# A nanobody on a bacterial 2'-5' RNA ligase, substitution by substitution

The target is a 2'-5' RNA ligase from Bacillota, shown here as a sequence that may be one domain of a longer protein. The binder is a nanobody of 122 residues, and both chains are numbered sequentially as shown.

Target sequence: MRDKFLCVMAQFDKETEEKLGRIYKQLLEAGFVGNQTPNLPYHITLGTFELEKENELKELLKKVASNTSKIQVTFNHIGLFGMEVLFAAPSVSHELLNIQENFNSSYANDLTWAPHATIIIDKPEVIQKAIPIVAQNFSSFSGYIESISLYEFWPTRFIVEEKLIH

Starting nanobody: EVQLQASGGGLVQAGGSLRLSCAASGSILDSYWMAWYRQSPGKERELVAKSFGDVTVYADSVKGRFTISNDAAKNTVDLQMNSLKPEDTAVYYCNAIKVPISPSGDGITDVWGQGTQVTVSS

Predicted structure:
């Protein structure tokens, strides 16, 4: 059993959420479901933390969100982690790096952060077949990070969402 | 570590019903996708239904006729199959997949139960 953890997520406005969802819908129509966690909004993970950090993180999210304008993101490529995770990836901007720096975690990611929005996670033989479907229909699009949120896994528990300003 | 045992297969007339049951060793409901697959001769194994908590997904061919459900007390995942058709004839397999984390470092590992034969006669 994996240890439980907390996850800080950058979440998008409704229009951006729908654009990412359309990519996944093409996969669904071709019979690809995946094994990713259900009922989560599309997101970019900013950091992961041990459970004892929950109260500290609630305060940190509030402080960061109150000082951060909505962040424009451009999803201009798709990528893979191994042959198991297929994602849409944003161009890296100073604004994206700056918000993430608040969430350097003791659980993971002092090292190299790779911003991404997961579309589908599945076994290599499945992902191999999913790639051309997504790649043939992908084109660059822009959107906005509108909020940051805190979740616990597993089981999935929503804790808080803090809207960015403007 | 998780072990699965499927039961409930058999011979049934078209229009009839069967209930399959998948017993799991250990607690799985919070962190595993539980699924039923089936395989007919000469065909690839296909998803029939899967669940994670209250979320369910069904193949189009069984929607409205089959219901996947779990029983936390018995630690089972059941497939109620109603209005059976000859094309539902297959070996049915129970499967569990631990929900993966992105990026995945350890690969995706699943567990399969032994198959149980379902035969629907016309």
């Amino acid at each position: 059993m994996r240890d439980k953890f907390l996850c800080v997520m950058a979440q998008f406005d409704k229009e951006t959420e729908e654009k990412l969802g359309r990519i996944y819908k093409q996969l669904l129509e071709a019979g690809f479901v995946g094994n990713q966690t259900p009922n989560l909004p599309y997101h970019i993970t900013l950091g992961t933390f041990e459970l004892e950090k929950e109260n500290e993180l609630k305060e940190l999210l509030k402080k960061v969100a109150s000082n951060t304008s909505k962040i424009q993101v451009t999803f201009n490529h798709i990528g893979l982690f191994g042959m198991e995770v297929l994602f849409a990836a944003p161009s890296v901007s100073h604004e994206l790096l700056n918000i993430q720096e608040n969430f350097n975690s003791s659980y993971a990611n002092d090292l190299t952060w790779a911003p991404h929005a997961t579309i589908i996670i599945d076994k290599p033989e499945v992902i191999q077949k999913a790639i051309p479907i997504v790649a043939q229909n992908f084109s660059s699009f822009s959107g906005y990070i509108e909020s940051i949120s805190l979740y616990e896994f597993w089981p999935t528990r929503f804790i808080v969402e803090e809207k960015l300003i403007h | 570590e998780v072990q699965l045992q499927a039961s409930g297969g058999g011979l049934v007339q078209a229009g009839g019903s069967l209930r399959l049951s998948c017993a799991a060793s250990g607690s799985i409901l919070d962190s595993y996708w539980m699924a039923w697959y089936r395989q007919s001769p000469g065909k690839e194994r296909e998803l029939v239904a899967k669940s994670f908590g209250d979320v369910t997904v069904y193949a189009d061919s069984v929607k409205g006729r089959f219901t996947i459900s779990n029983d936390a007390a018995k630690n089972t995942v059941d497939l109620q199959m109603n209005s059976l058709k000859p094309e539902d004839t297959a070996v049915y397999y129970c499967n569990a997949i631990k929900v993966p984390i992105s990026p995945s470092g350890d690969g995706i590992t699943d567990v399969w139960g032994q198959g149980t034969q379902v035969t629907v006669s016309s």

The site combines strands and loops with the edge of a helix. Target Asn35 and Pro38 lie in one loop, Trp154 and Pro155 in another, and Glu84, Asp122 and Lys123 add charge. In the starting design, CDR1 and CDR2 mostly cover the loops, while CDR3 reaches across the strands.

Structures and rankings alike are computed, not measured, so any effect on binding described here is a prediction that may be mistaken.

## Phe52Leu, Ile101Asn and Ile108Val

Problem: The starting design is the current lead. Phe52 in CDR2 rests on target Pro38. In CDR3, Ile101 touches target Arg2, Phe5 and Trp154, and Ile108 lies along Glu84, Ile121, Asp122 and Lys123. What happens with Phe52Leu, Ile101Asn and Ile108Val together?

Solution: The candidate ranks lower, and the lead stays. Leu52 keeps Pro38, but Asn101 retains only Phe5, and Val108 loses Ile121 while keeping its backbone hydrogen bond to Glu84. Trp33 also loses a hydrogen bond to the backbone of target Gln36. Polar Asn101 is probably a poorer partner for the apolar surface, though the trio hides each share.

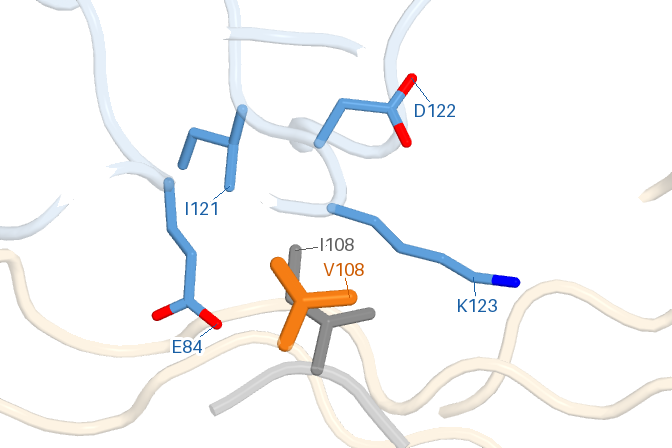
Close-up of Ile108Val, with the old side chain gray, the new one orange and target residues Glu84, Ile121, Asp122 and Lys123 blue. Throughout, dashed lines are the polar contacts of just the one model drawn; the text goes by what most predictions agree on, which may be fewer bonds.

## Pro100Val, Gly107Leu and Asp110Gly

Problem: All three positions are in CDR3. Pro100 contacts target Asn35 and Ile121, Gly107 only grazes Glu84, and Asp110 forms a salt bridge with Lys123. How does the lead respond to Pro100Val, Gly107Leu and Asp110Gly?

Solution: This combination is predicted to be deleterious, so it is set aside. Val100 and Gly110 have no lasting target contact, and Leu107 merely skims Glu84 and Val85. The binder shifts, bringing Pro103 to target Thr45 and Gly47 but away from Phe81. Glycine has no charge to offer Lys123, a likely part of the loss.

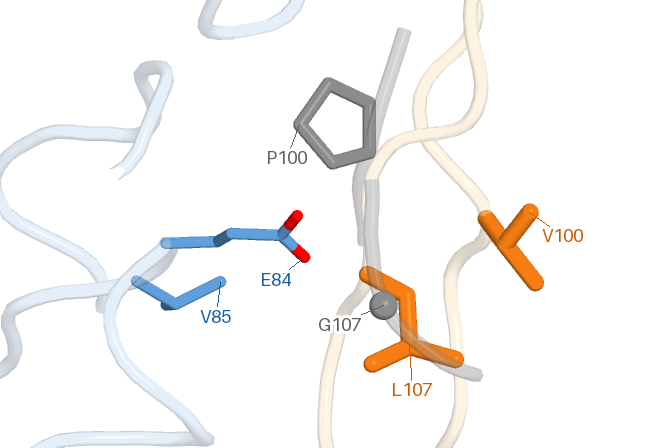
Close-up of Pro100Val and Gly107Leu, with the old binder laid onto the new pose and target residues Glu84 and Val85 drawn.

## Pro100Ile and Ser104Met

Problem: Pro100 still touches target Asn35 and Ile121, while its CDR3 neighbor Ser104 has no steady partner. What do Pro100Ile and Ser104Met do?

Solution: The pair is predicted to be beneficial and becomes the current lead. Ile100 loses the proline's contacts, but Met104 reaches target Tyr107, Leu111 and Thr112. The pose moves, and binder Tyr37 and Asn95 now hydrogen-bond to Lys123, while Asp110 no longer rests against it. The longer, apolar Met104 may help, but the two substitutions are not separated.

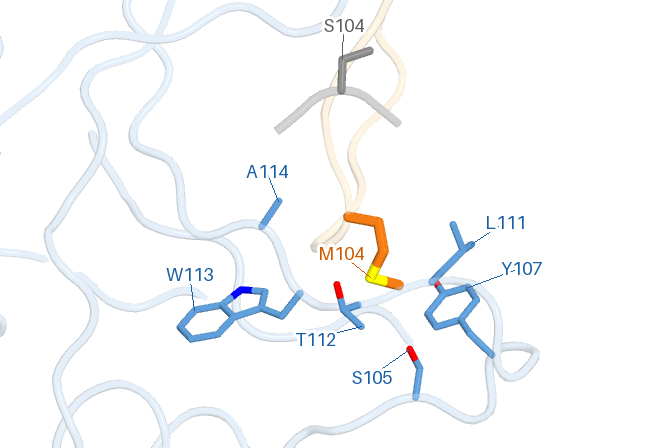
Close-up of Ser104Met, with the old binder laid onto the new pose and target residues Ser105, Tyr107, Leu111, Thr112, Trp113 and Ala114 drawn.

## Lys50His and Asp106Tyr

Problem: Lys50 in CDR2 hydrogen-bonds to target Asn35 and to the backbone of Gly34. Asp106 in CDR3 hydrogen-bonds to target His116 and Thr118. Can Lys50His and Asp106Tyr replace them?

Solution: The candidate ranks far lower, and the lead is unchanged. The model finds no trustworthy placement for the binder, so the new contacts cannot be read. Both substitutions trade a charged, hydrogen-bonding side chain for an aromatic ring, which plausibly costs polar contacts, but neither is tested alone.

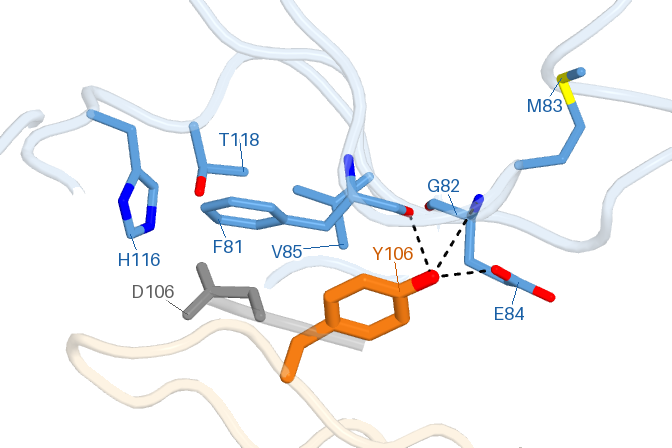
Close-up of Asp106Tyr, with target residues Phe81, Gly82, Met83, Glu84, Val85, His116 and Thr118 drawn.

## Gly105Ser

Problem: Gly105, in CDR3, lies lightly beside target Phe81 and His116. Does the small addition of Gly105Ser matter?

Solution: It is predicted to be neutral, and the current lead is kept. Ser105 settles against Phe81 without any clear gain in rank. Serine is small, which may be why the site tolerates it.

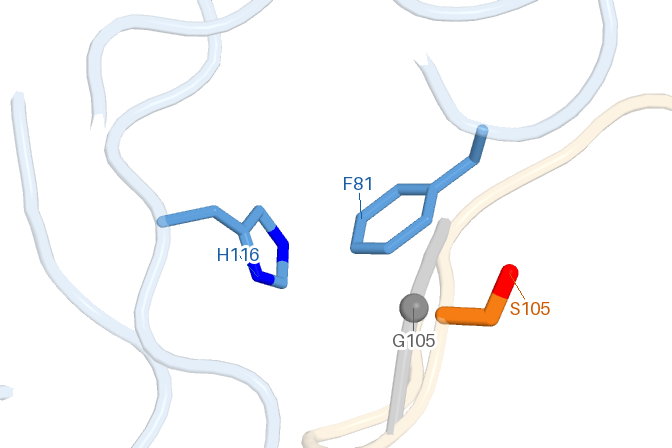
Close-up of Gly105Ser, with target residues Phe81 and His116 drawn.

## Ser31Tyr, Asp106Trp and Asp110Leu

Problem: Ser31 in CDR1 sits against target Trp154, Asp106 holds its hydrogen bonds to His116 and Thr118, and Asp110 lies close to Lys123. How do Ser31Tyr, Asp106Trp and Asp110Leu fare together?

Solution: The trio is predicted to be strongly deleterious and is not carried forward. Again the binder has no reliable modelled position, so there are no new contacts to interpret. Two acidic side chains disappear at once, a plausible cost near Lys123 and the polar pair, but the blame cannot be divided.

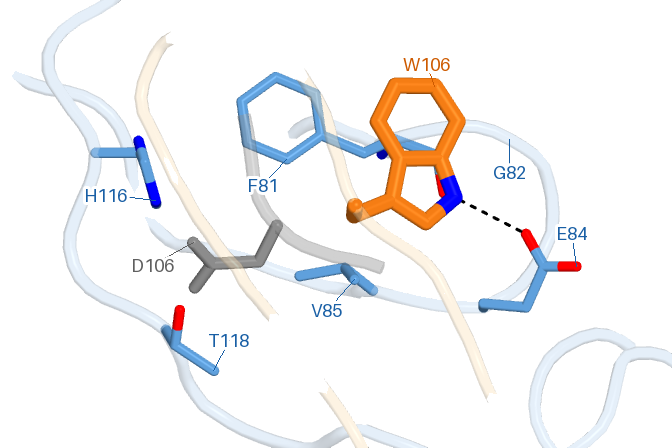
Close-up of Asp106Trp, with target residues Phe81, Gly82, Glu84, Val85, His116 and Thr118 drawn.

## Lys98Arg

Problem: Lys98, in CDR3, makes a salt bridge with target Asp3 and lies against Trp154. What does Lys98Arg change, given that both side chains are positively charged?

Solution: The candidate ranks higher and becomes the current lead. Arg98 keeps the salt bridge and the Trp154 contact, so the listed contacts do not explain the gain. The retained charge accounts only for why the contact with Asp3 survives. As a single substitution, the predicted benefit belongs to it alone.

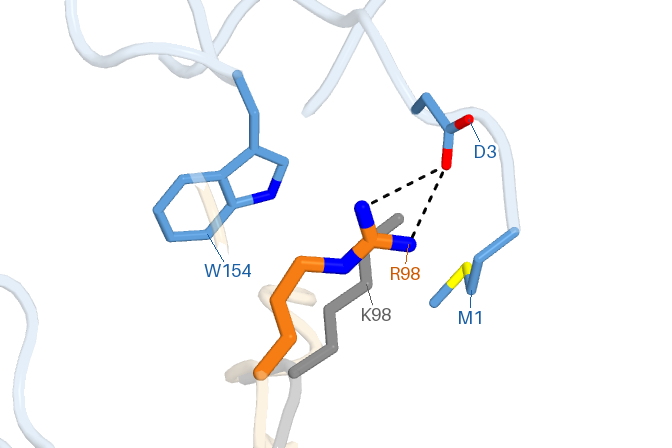
Close-up of Lys98Arg, with target residues Met1, Asp3 and Trp154 drawn.

## Lys50Thr and Gly105Trp

Problem: Lys50 hydrogen-bonds to target Asn35 and the Gly34 backbone, and Gly105 lightly meets Phe81, Ala114 and His116. What follows from Lys50Thr and Gly105Trp?

Solution: The pair ranks far lower, so the lead remains. Thr50 makes no steady target contact, while Trp105 sits on Phe81 and Ile108 gains contact with Lys123. Threonine is shorter and uncharged, so the lost hydrogen bonds probably contribute, though the bulky Trp105 may too.

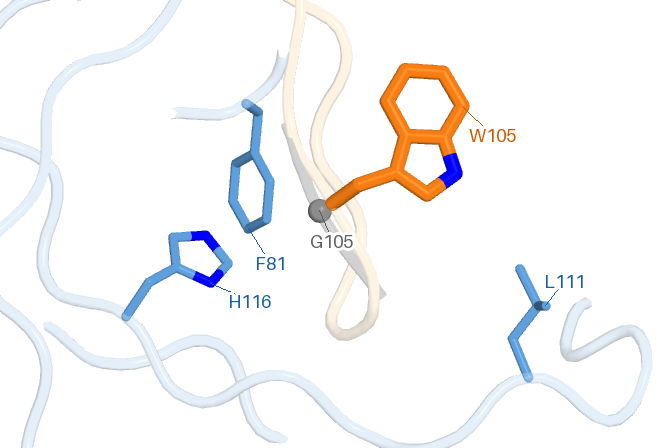
Close-up of Gly105Trp, with target residues Phe81, Leu111 and His116 drawn.

## Ser102Thr

Problem: Ser102, in CDR3, has only slight contact with target Thr45 and His116. Is there room for the extra methyl group of Ser102Thr?

Solution: The substitution is predicted to be deleterious, and the lead stays as it was. Thr102 has no lasting target contact. Elsewhere, Asp110 loses its salt bridge with Lys123 and Tyr37 loses its contact there, while Ile108 gains one. The broken charge pair may explain the lower rank.

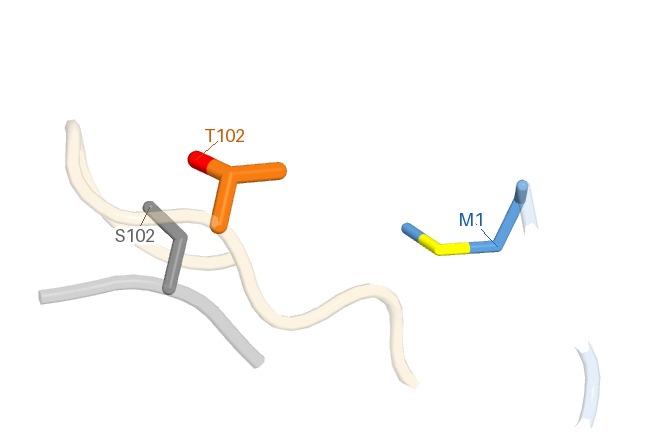
Close-up of Ser102Thr, with target residue Met1 drawn.

## Leu29Thr, Ser31Arg and Ile108Met

Problem: In CDR1, Leu29 has no steady target contact and Ser31 rests on target Trp154. In CDR3, Ile108 touches Glu84. What do Leu29Thr, Ser31Arg and Ile108Met bring?

Solution: The trio ranks higher and becomes the current lead. Thr29 still touches nothing on the target. Arg31 keeps Trp154 and adds a salt bridge with Asp3, while Met108 spans Glu84, Ile121, Asp122 and Lys123. Arg98 loses Trp154, and Ile101 loses Phe5. Opposite charges at Arg31 and Asp3 probably help, but the gain belongs to the set.

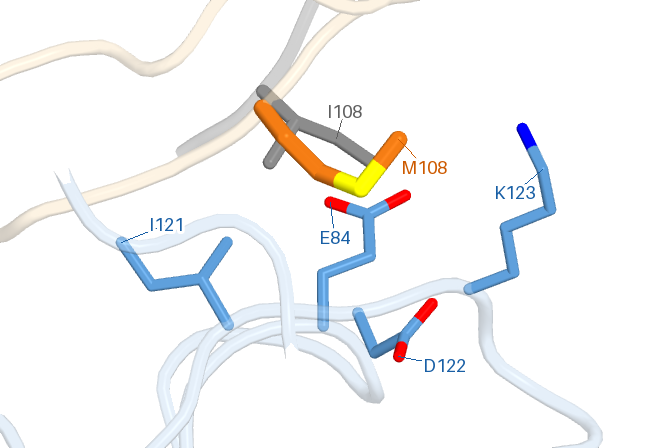
Close-up of Ile108Met, with target residues Glu84, Ile121, Asp122 and Lys123 drawn.

## Trp33Phe and Asp110Tyr

Problem: Trp33 in CDR1 hydrogen-bonds to the backbone of target Asn35 and Gln36 and covers Asn35 and Pro38. Asp110 pairs with Lys123. Can Trp33Phe and Asp110Tyr do the same work?

Solution: The prediction is strongly deleterious, and the pair is dropped. Phe33 lies against Thr37, Pro38 and Trp154 but loses both hydrogen bonds, which its side chain cannot form. Tyr110 touches Lys123 without a salt bridge. Those polar losses are a likely cause, in unknown proportion.

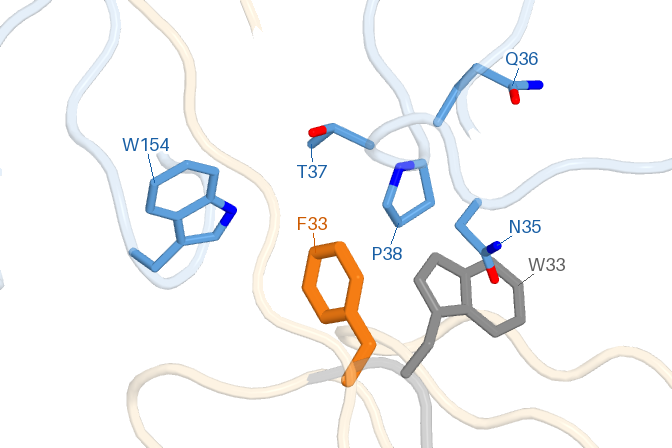
Close-up of Trp33Phe, with target residues Asn35, Gln36, Thr37, Pro38 and Trp154 drawn.

## Asp106Phe and Met108Glu

Problem: Asp106 hydrogen-bonds to target His116 and Thr118, and Met108 covers Glu84, Ile121, Asp122 and Lys123. What do Asp106Phe and Met108Glu do to this end of CDR3?

Solution: The candidate ranks far lower and is not kept. Phe106 meets Phe81 and Glu84 but gives up the hydrogen bonds, and Glu108 faces the like charge of Glu84. The pose shifts, and Ile101 leaves Phe153 and Trp154. Repulsion between the two glutamates is a plausible contributor.

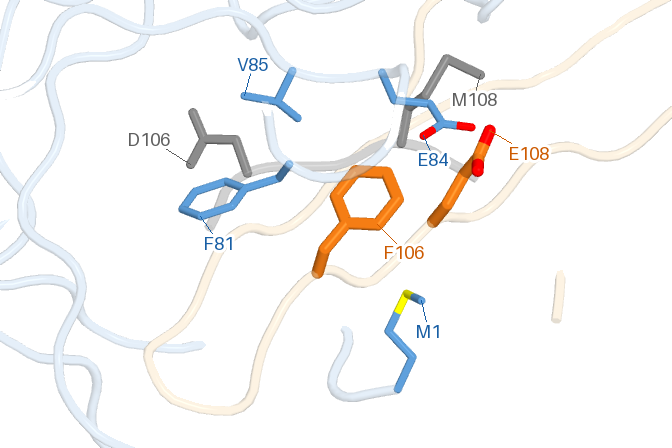
Close-up of Asp106Phe and Met108Glu, with the old binder laid onto the new pose and target residues Met1, Phe81, Glu84 and Val85 drawn.

## Val99Phe and Met108His

Problem: Val99, in CDR3, touches target Asn35, Ile121 and Trp154, with Met108 nearby on Ile121 and its neighbors. How do Val99Phe and Met108His fit?

Solution: This pair is predicted to be strongly deleterious, leaving the lead in place. Phe99 reaches Glu84 and Asp122 but loses Trp154, and His108 only grazes Glu84. The binder moves, placing Arg31 near the like charge of target Lys4. The larger Phe99 may crowd the site, but the contributions cannot be separated.

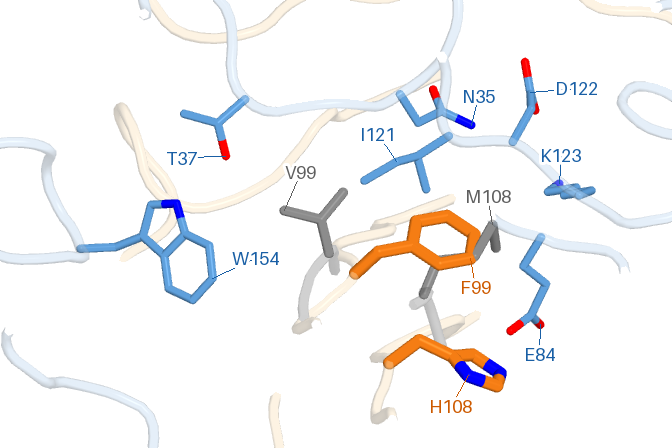
Close-up of Val99Phe and Met108His, with target residues Asn35, Thr37, Glu84, Ile121, Asp122, Lys123 and Trp154 drawn.

## Phe52Tyr and Ile100Leu

Problem: Phe52 sits on target Pro38, and Ile100 touches Met1. Do the close relatives in Phe52Tyr and Ile100Leu change anything?

Solution: Together they are predicted to be neutral, and the current lead is retained. Tyr52 keeps Pro38, while Leu100 loses steady contact with Met1. Both new side chains resemble the old ones, which fits the small effect.

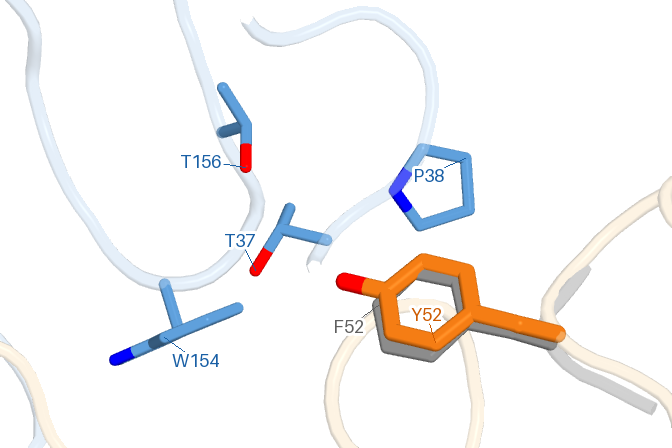
Close-up of Phe52Tyr, with target residues Thr37, Pro38, Trp154 and Thr156 drawn.

## Arg31Asn and Ile101Val

Problem: Arg31 pairs with target Asp3 and rests on Trp154, and Ile101 touches Phe153 and Trp154. What results from Arg31Asn and Ile101Val?

Solution: The candidate ranks lower, and the lead is unchanged. Asn31 keeps Trp154 but loses the salt bridge, while Val101 keeps both partners and adds Phe5. Trp33 also loses its hydrogen bond to the Gln36 backbone. Uncharged Asn31 cannot pair with Asp3, a likely but unisolated cause.

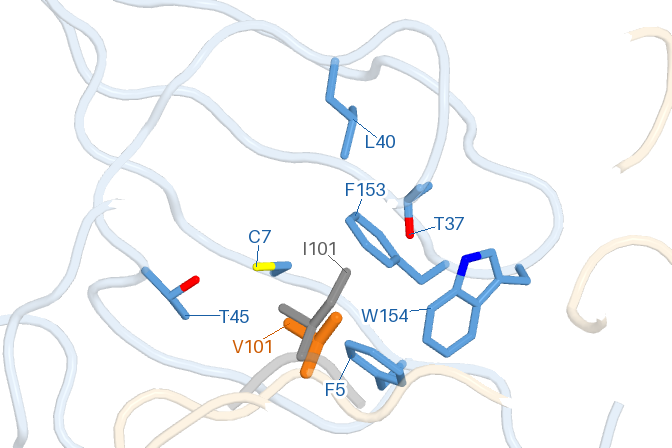
Close-up of Ile101Val, with target residues Phe5, Cys7, Thr37, Leu40, Thr45, Phe153 and Trp154 drawn.

## Trp33Tyr

Problem: Trp33 holds the backbone of target Asn35 and Gln36 and covers Asn35 and Pro38. Is the aromatic, polar side chain of Trp33Tyr enough?

Solution: It is predicted to be deleterious, so Trp33 stays. Tyr33 keeps Asn35 contact and the hydrogen bond to the Gln36 backbone, but loses the one to Asn35 and the contact with Pro38. The smaller ring probably covers less of the loop.

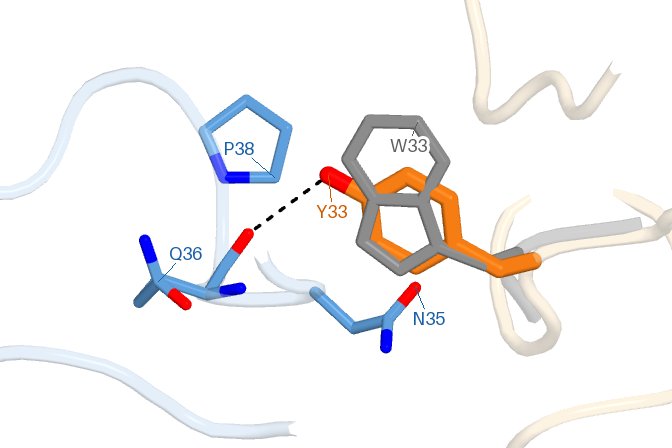
Close-up of Trp33Tyr, with target residues Asn35, Gln36 and Pro38 drawn.

## The overall best design

The best design is the lead carrying Leu29Thr, Ser31Arg, Lys98Arg, Pro100Ile, Ser104Met and Ile108Met. It ranks far higher than the start, by prediction only.

Final nanobody: EVQLQASGGGLVQAGGSLRLSCAASGSITDRYWMAWYRQSPGKERELVAKSFGDVTVYADSVKGRFTISNDAAKNTVDLQMNSLKPEDTAVYYCNAIRVIISPMGDGMTDVWGQGTQVTVSS

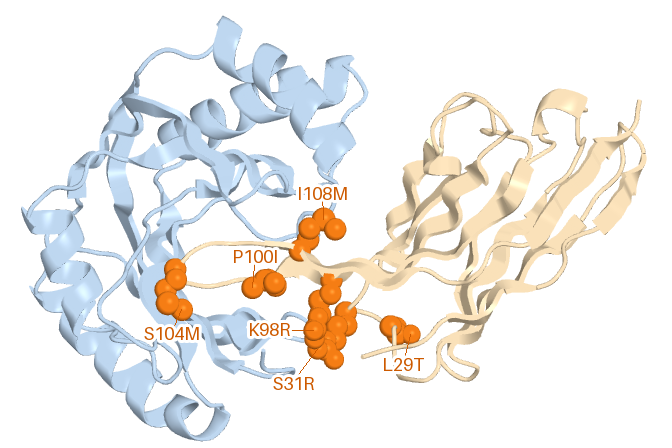
The whole final complex, with the target pale blue, the binder pale orange and the side chains that differ from the start shown as orange spheres.

## What this target wants from a binder

The predictions favor Trp33 on the Asn35 to Pro38 loop: tyrosine alone ranks lower, and phenylalanine fails in company. They also favor Lys50 beside Gly34 and Asn35, and Asp106 beside His116 and Thr118. Every replacement tried at those two positions ranks far lower, though always with a partner.

Charge should match the target. Arginine at 98 is favored on its own evidence, facing Asp3; Arg31 faces it too, with support only from combinations. Asp110 suits Lys123, and its replacements all sit in losing sets. An acid at 108, near Glu84, looks unwise.

Apolar side chains seem to suit positions 99, 101, 104 and 108, with methionine in the best design at the last two, but no test isolates them. Position 52 appears to accept phenylalanine or tyrosine over Pro38. Small residues are the safer choice at 102 and 105: serine outranks threonine at 102, and glycine and serine are about equal at 105. The main things to avoid are losing the polar anchors and putting bulky aromatics at 106.